The target is a DUF393 domain-containing protein from Spartinivicinus, possibly one domain of a longer chain. The site spans a patch of strands, the adjoining loops and part of a helix, and the binder is a nanobody.

Target sequence: MDKIIIYYDAVCPSCQRDQQWFNHVIDKNKIEWCDINENKEALLKAGINPKEALTSLHIQLADGAIVNDIDAYIALLKLSPWLRVIAWVMNFKMIKHYLHIIYQKSVHERLKKSNRLP

Starting nanobody: QVQLVESGGGLVQAGDSLRLSCAASGRTSSIKAMAWFRQAPGKEREFVAAIRLLNLMKYYADSVRGRFTISKDNAKNTVNLRMNSLKSEDTAIYYCAAIESSDPDEIKRVDAMNYWGQGTQVTVSS

Here is the predicted structure of the unmutated complex.
């Protein structure tokens, strides 16, 4: 069975907390974590710019499609029956746009503070 | 039928680097991933690193993470293991293995491998 591949920054503490939370609420058999710091070739093969992988969450769905940013979070939340309602709300255009802005500001501040920009 | 041939083993001092290669021949189209395992004297064979051949996704044992790098030569059915900052604990026979399954849980398991090489000795002196 092909799993959803989640491309994450394994050295980022907030990303590690997100990973732990997702592992707790989503069936671990449906997902696989891929550290972007160790897998530049795999990122390029999937068509993902390694620098963009630092600024937003990227996932590869079982069918091979790449989804990022808020859409990636929505797709992951849909894997839980309890959290699918939240994913449906997040998928509204105006709500998604607002979440995108907040998410990008948060990511930018984390990378700036850690001095880990590519 | 697939044949795996390892090369590059030898004697080195702690802190040195070494590169192992594994060449696959035969009906290699059925292989989904290639891996390195090692067996130290008196211990069971353990996972070291693996790479999926199609998407190039890499897997490492915690004991070697950051020191070893697995890669695939795109022009050949050859997988390389670059071993940096070698320690005496890395002394073992290193085996190349191949698996026809794409299941990430099976790629790290000794009993899931379909093909094995003969092994190459790596000895790290202090």
């Amino acid at each position: 069975m092909d799993k959803i591949i989640i491309y994450y920054d394994a050295v980022c503490p907030s990303c590690q907390r997100d990973q732990q939370w997702f592992n707790h609420v989503i069936d671990k058999n449906k997902i696989e974590w891929c550290d972007i710091n160790e897998n530049k070739e795999a990122l390029l093969k999937a068509g993902i710019n390694p620098k963009e992988a630092l600024t937003s969450l990227h996932i590869q769905l079982a069918d091979g499609a790449i989804v990022n940013d808020i859409d990636a979070y929505i797709a992951l939340l849909k894997l839980s029956p309890w959290l699918r309602v939240i994913a449906w709300v997040m998928n509204f255009k105006m709500i998604k746009h607002y979440l995108h802005i907040i998410y990008q500001k948060s990511v930018h501040e984390r990378l700036k503070k850690s001095n880990r920009l590519p | 039928q697939v044949q795996l041939v390892e090369s590059g083993g030898g004697l080195v001092q702690a802190g040195d680097s070494l590169r192992l290669s594994c060449a696959a021949s035969g009906r290699t189209s059925s292989i989904k991933a290639m891996a390195w395992f090692r067996q130290a004297p008196g211990k069971e064979r353990e996972f070291v690193a693996a790479i999926r051949l199609l998407n190039l996704m890499k897997y490492y044992a915690d004991s070697v993470r950051g020191r070893f790098t697995i890669s695939k030569d795109n022009a050949k059915n050859t997988v390389n293991l670059r071993m940096n900052s070698l320690k005496s604990e890395d002394t073992a026979i290193y085996y190349c293995a191949a698996i026809e399954s794409s299941d990430p849980d099976e790629i790290k398991r000794v009993d899931a491998m379909n093909y094995w090489g003969q092994g190459t000795q790596v000895t790290v002196s202090s």

Residues are numbered sequentially along each chain, not by an antibody scheme. All structures and effects on binding described here are computed predictions, and none has been measured.

The target's strands present Ile5, Tyr7, Glu32 and Cys34, its loops Met1, Lys3, Glu38 and Asn39, and its helix Glu41, Ala42 and Lys45. In the starting nanobody's CDR2, Met57 rests on target Ile5, Glu32 and Cys34, and Leu56 on Glu41. Binder Arg52 and Lys58 form salt bridges with Glu32 and Glu41, and framework Arg65 with Glu38. From CDR3, Asp105 pairs with target Lys3. Each candidate mutates the parent sequence, meaning the best design so far, and is compared with it.

The first candidate changes leucine 54 to phenylalanine and methionine 57 to isoleucine, both in CDR2, and ranks worse. In the parent, Leu54 grazes target Lys45 and Met57 covers the strands. The mutant cannot be placed reliably, so its contacts offer no explanation, and the starting sequence stays.

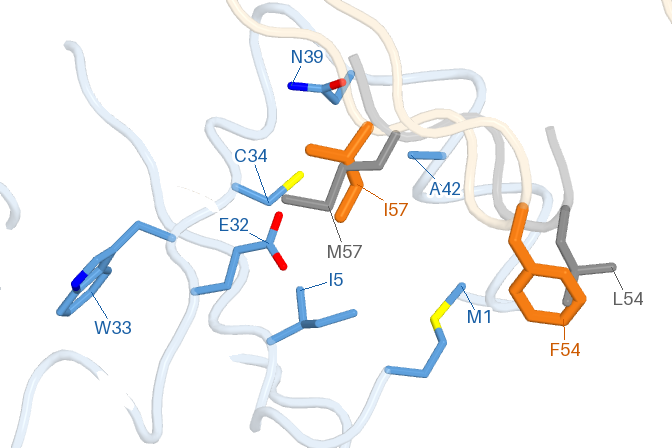
Leucine 54 to phenylalanine and methionine 57 to isoleucine near target Met1, Ile5 and Cys34, with old side chains gray, new ones orange and target residues blue. These views use one predicted model apiece and draw its polar contacts as dashes; a bond that most other predictions lack is treated as absent in the text.

Pairing methionine 57 to isoleucine with tyrosine 59 to tryptophan, also in CDR2, makes the modelled interaction stronger. Ile57 keeps the packing on target Ile5 and Cys34 but leaves Glu32, while Trp59 only brushes the glutamate to which tyrosine donated a hydrogen bond. Binder Arg65 and Pro104 also lose packing on Glu38 and Lys3, respectively. A compact hydrocarbon may suit the nonpolar patch, but the credit cannot be divided. Both mutations enter the parent sequence.

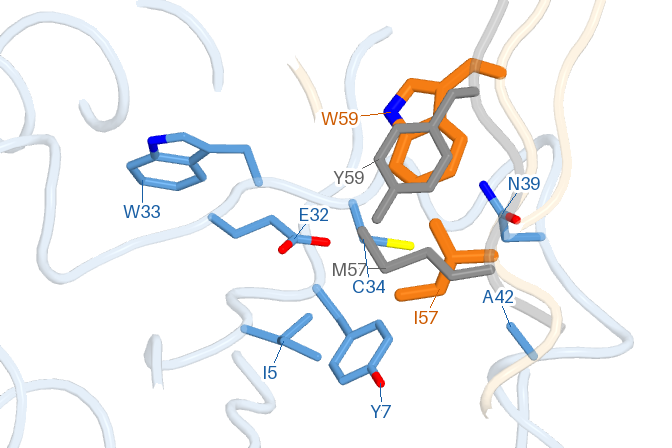
Methionine 57 to isoleucine and tyrosine 59 to tryptophan, with target Ile5, Glu32 and Cys34.

In CDR3, serine 102 to aspartate is predicted to be neutral. Serine has no consistent partner and aspartate just reaches target Met1, which suggests a peripheral position. The parent is unchanged.

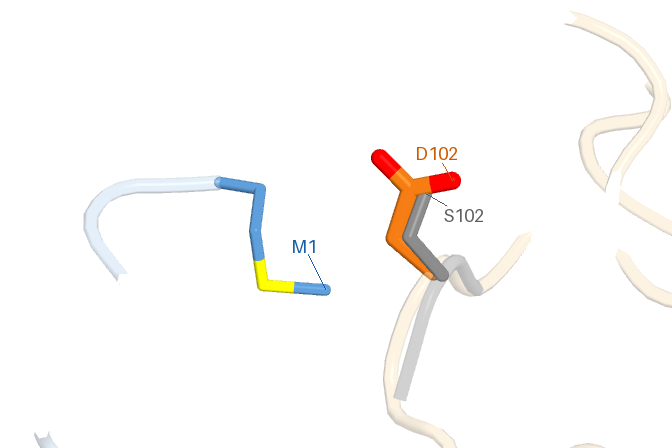
Serine 102 to aspartate beside target Met1.

Leucine 56 to tyrosine with tryptophan 59 to arginine ranks far worse. The parent's Leu56 lies against target Glu41 and Lys45, and Trp59 sits at the edge of Glu32. Arginine might seem a natural partner for that acid, but no dependable binding mode emerges, and both mutations are dropped.

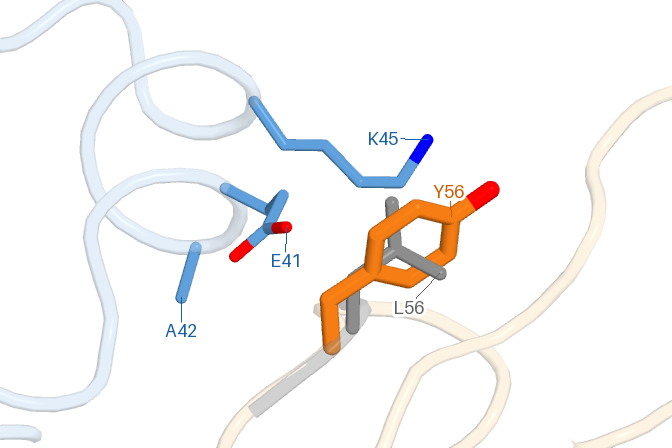
Leucine 56 to tyrosine near target Glu41, Ala42 and Lys45.

With isoleucine 57 to serine, the modelled interaction gets much weaker and the nanobody's placement becomes uncertain. A small hydroxyl side chain probably cannot cover target Ile5 and Cys34 as isoleucine does. Ile57 stays.

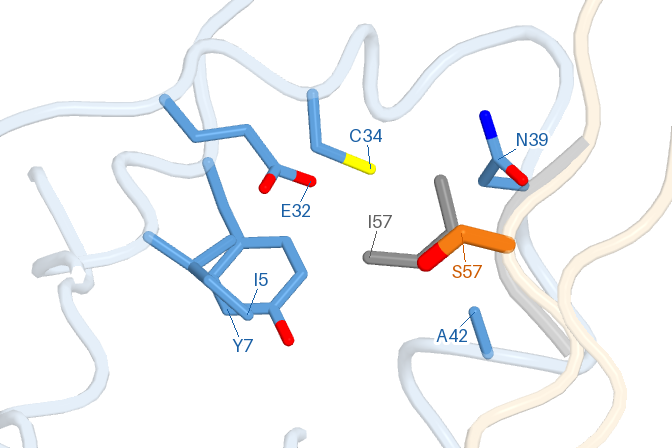
Isoleucine 57 to serine, laid onto the parent's pose, near target Ile5, Tyr7 and Cys34.

Asparagine 55 to serine, in CDR2, is predicted to be strongly deleterious and is not kept. Asn55 makes only glancing contact with target Ile5, Ala42 and Lys45, which hardly explains why the mutant has no convincing pose. The asparagine may help shape the loop.

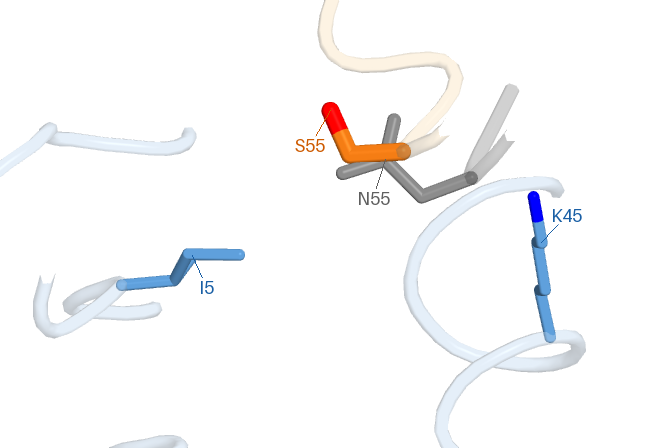
Asparagine 55 to serine, with target Ile5 and Lys45.

Changing proline 104 to alanine in CDR3 gives a candidate that ranks better and becomes the parent sequence. Both side chains lie against target Glu32, so the contacts do not account for the gain. Removing the proline ring frees the backbone and may let the loop settle more comfortably.

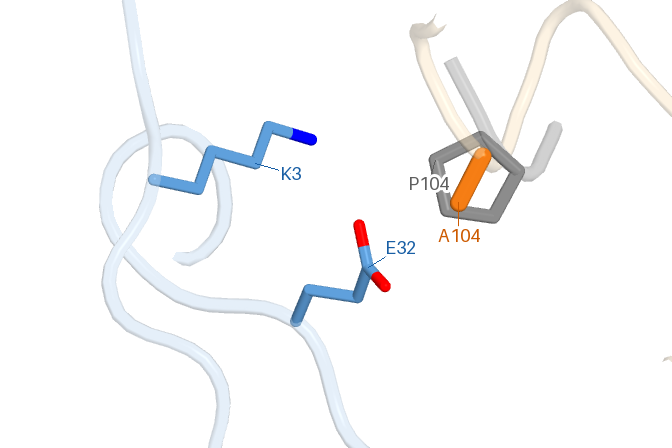
Proline 104 to alanine next to target Lys3 and Glu32.

Tryptophan 59 to valine ranks far worse, with no trustworthy model of the complex. Although Trp59 only skims target Glu32, its broad ring may support neighbouring binder residues in a way that valine cannot. The parent keeps it.

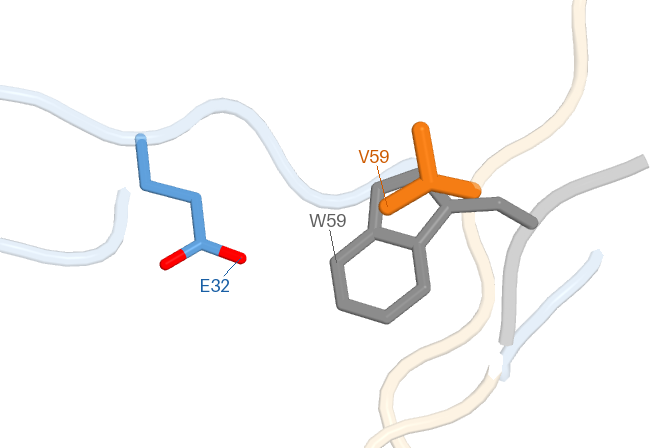
Tryptophan 59 to valine near target Glu32.

When arginine 52 to glutamate accompanies tryptophan 59 to serine, the modelled interaction weakens sharply. The salt bridge to target Glu32 gives way to two negative charges close together, and Ser59 brushes Glu38 instead of Glu32. Repulsion is a plausible cause, though losing the tryptophan may matter too. Neither mutation is retained.

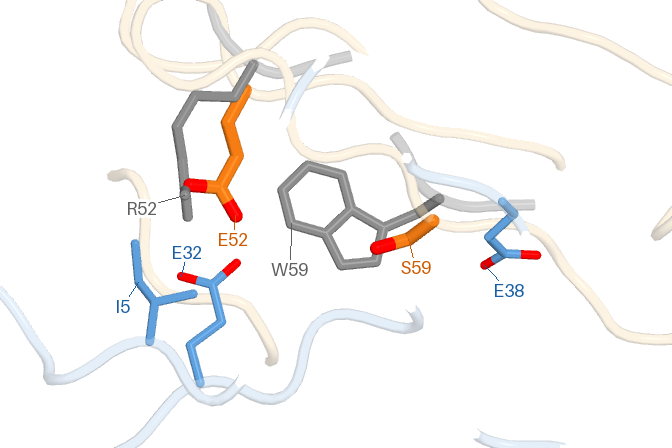
Arginine 52 to glutamate and tryptophan 59 to serine, with target Ile5, Glu32 and Glu38.

Leucine 54 to phenylalanine together with serine 102 to aspartate is predicted to be beneficial, and both join the parent sequence. Phe54 keeps leucine's light touch on target Lys45 and also reaches Met1, as does Asp102. The aspartate alone was neutral in an earlier parent, which hints at a role for the larger ring, but phenylalanine is never tested alone. It also appeared in the first candidate, which ranked worse, so context may matter.

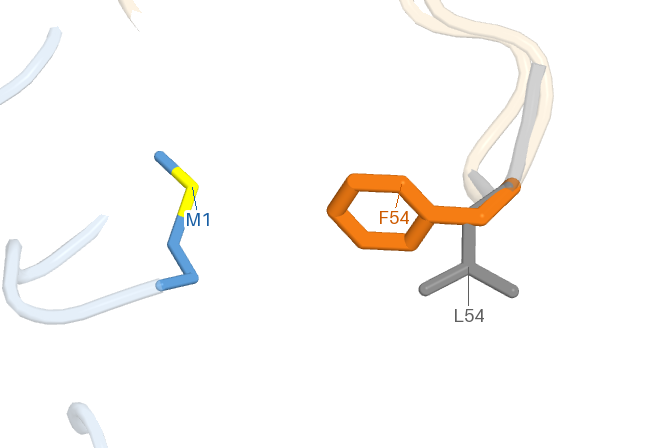
Leucine 54 to phenylalanine beside target Met1.

Arginine 52 to tyrosine ranks far below this parent and is discarded. Arg52 now packs against target Met1 as well as pairing with Glu32. Tyrosine offers bulk without positive charge, which may be why no reliable pose is found.

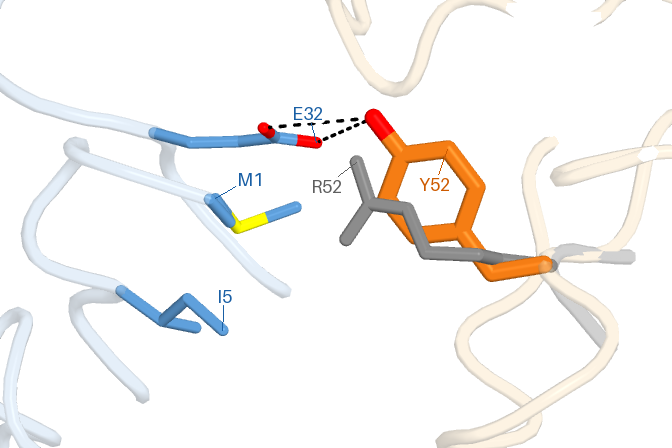
Arginine 52 to tyrosine, with target Met1, Ile5 and Glu32.

For leucine 56 to arginine, the predicted effect is strongly deleterious, and the binding mode is unresolved. Leucine probably uses the hydrocarbon stems of target Glu41 and Lys45 as a nonpolar surface. Arginine could pair with the acid, but would also bring its charge near the lysine. Leu56 remains.

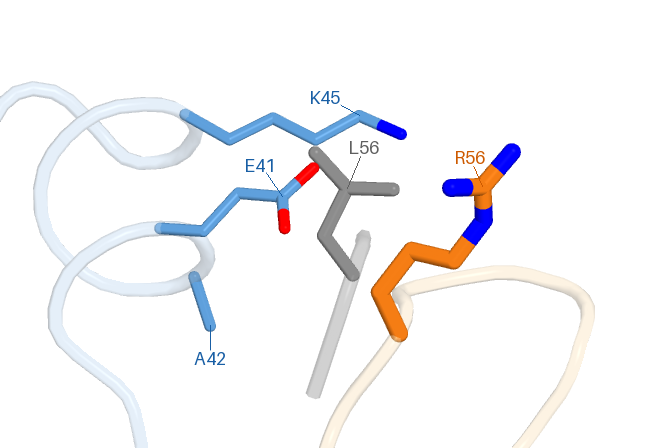
Leucine 56 to arginine near target Glu41, Ala42 and Lys45.

Isoleucine 57 to arginine makes the modelled interaction far weaker. Arg57 forms a salt bridge with target Glu32, hydrogen-bonds to the Trp33 backbone and still meets Cys34, while binder Arg65 regains packing on Glu38. Contact with Ile5 is lost, however. The new polar bonds apparently do not repay putting a charge where a nonpolar side chain fitted, and the parent keeps isoleucine.

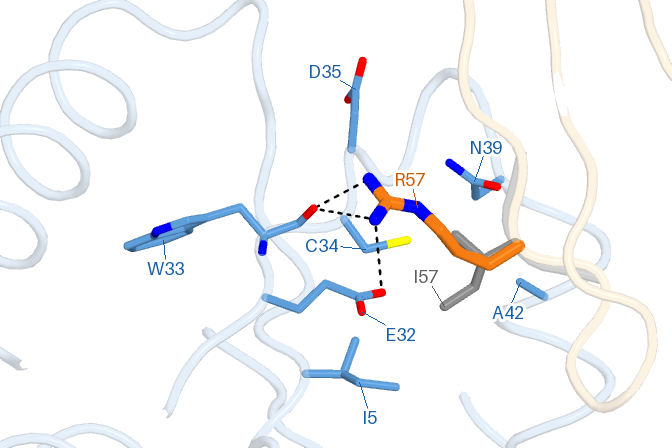
Isoleucine 57 to arginine among target Ile5, Glu32, Trp33 and Cys34.

A candidate combining lysine 58 to aspartate with aspartate 103 to glycine ranks much worse and lacks a credible pose. In the parent, Lys58 makes a backbone hydrogen bond with target Asn39 and a salt bridge with Glu41, while Asp103 in CDR3 pairs with Lys3. One charge is reversed and the other removed, so either could be responsible. Both mutations are set aside.

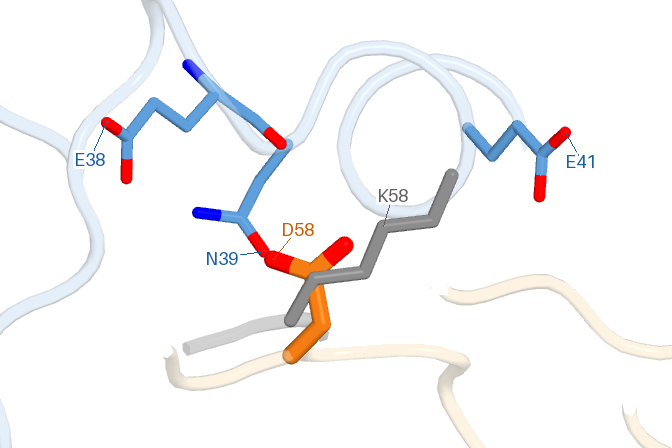
Lysine 58 to aspartate, with target Glu38, Asn39 and Glu41.

Isoleucine 57 to tyrosine plus lysine 58 to arginine is predicted to be highly deleterious, leaving the parent in place. Arginine preserves the charge facing target Glu41, yet the nanobody finds no clear position. Tyrosine may be too large for the Ile5 and Cys34 patch, but the two effects cannot be separated.

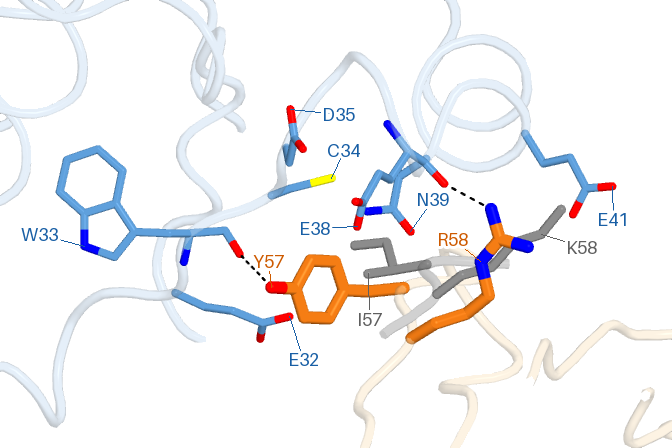
Isoleucine 57 to tyrosine and lysine 58 to arginine near target Glu32, Cys34, Asn39 and Glu41.

Reverting alanine 104 to proline ranks worse. Packing on target Glu32 again survives the swap, consistent with a preference that comes from the loop's backbone. Ala104 is retained.

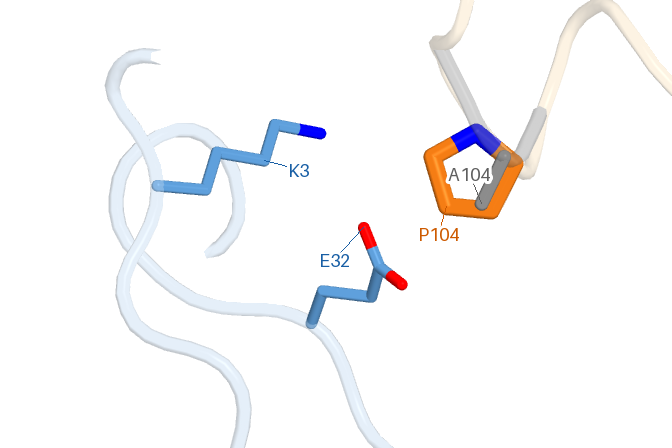
Alanine 104 to proline next to target Lys3 and Glu32.

The modelled interaction falls off steeply with arginine 52 to lysine and phenylalanine 54 to aspartate, and no firm pose remains. Lysine is shorter than arginine and may not serve both target Met1 and Glu32, while aspartate puts a charge where the ring brushed Met1 and Lys45. Either could contribute, and neither is kept.

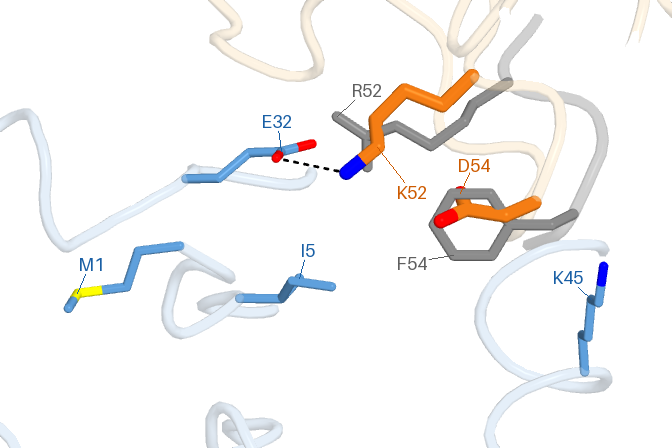
Arginine 52 to lysine and phenylalanine 54 to aspartate, with target Met1, Glu32 and Lys45.

Asparagine 55 to serine with leucine 56 to tyrosine ranks far worse and is not adopted. Tyr56 keeps leucine's packing on target Glu41 and Lys45, but Ser55 no longer reaches Ile5. Binder Arg52 loses Met1, while Arg65 gains packing on Glu38. Ser55 alone was already costly in an earlier parent, so the tyrosine's share is unclear.

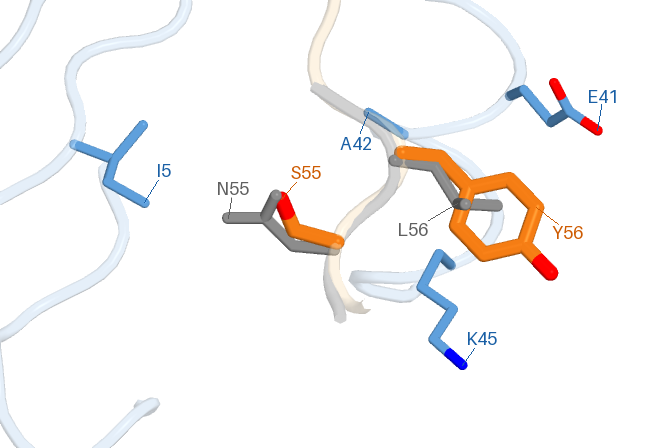
Asparagine 55 to serine and leucine 56 to tyrosine near target Ile5, Glu41, Ala42 and Lys45.

The best design carries Phe54, Ile57, Trp59, Asp102 and Ala104. It ranks far better than the start, with moderate confidence in its predicted interface.

Final nanobody: QVQLVESGGGLVQAGDSLRLSCAASGRTSSIKAMAWFRQAPGKEREFVAAIRLFNLIKWYADSVRGRFTISKDNAKNTVNLRMNSLKSEDTAIYYCAAIESDDADEIKRVDAMNYWGQGTQVTVSS

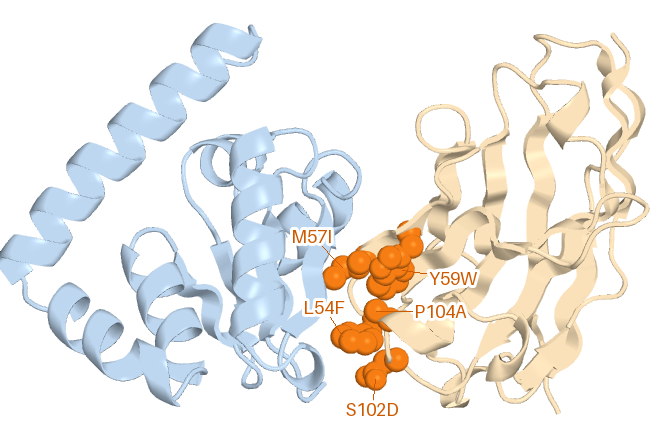
The final complex, with the target pale blue, the binder pale orange and the side chains that differ from the start as orange spheres.

The predictions favor a compact nonpolar centre surrounded by matched charges. Binder Ile57 covers target Ile5 and Cys34, and Leu56 lies along Glu41 and Lys45. Around them, binder Arg52 pairs with Glu32, Lys58 with Glu41, Arg65 with Glu38 and Asp103 with Lys3, while framework Tyr60 packs on Glu38. The models also prefer alanine to proline at binder position 104, and favor keeping Asn55 and Trp59 despite their slight contacts. Phe54 and Asp102 are supported as a pair. On this evidence, avoid small polar or charged side chains at 57, arginine at 56, and replacing the positive residues that face the target's glutamates, even where a substitute seems to offer extra contacts.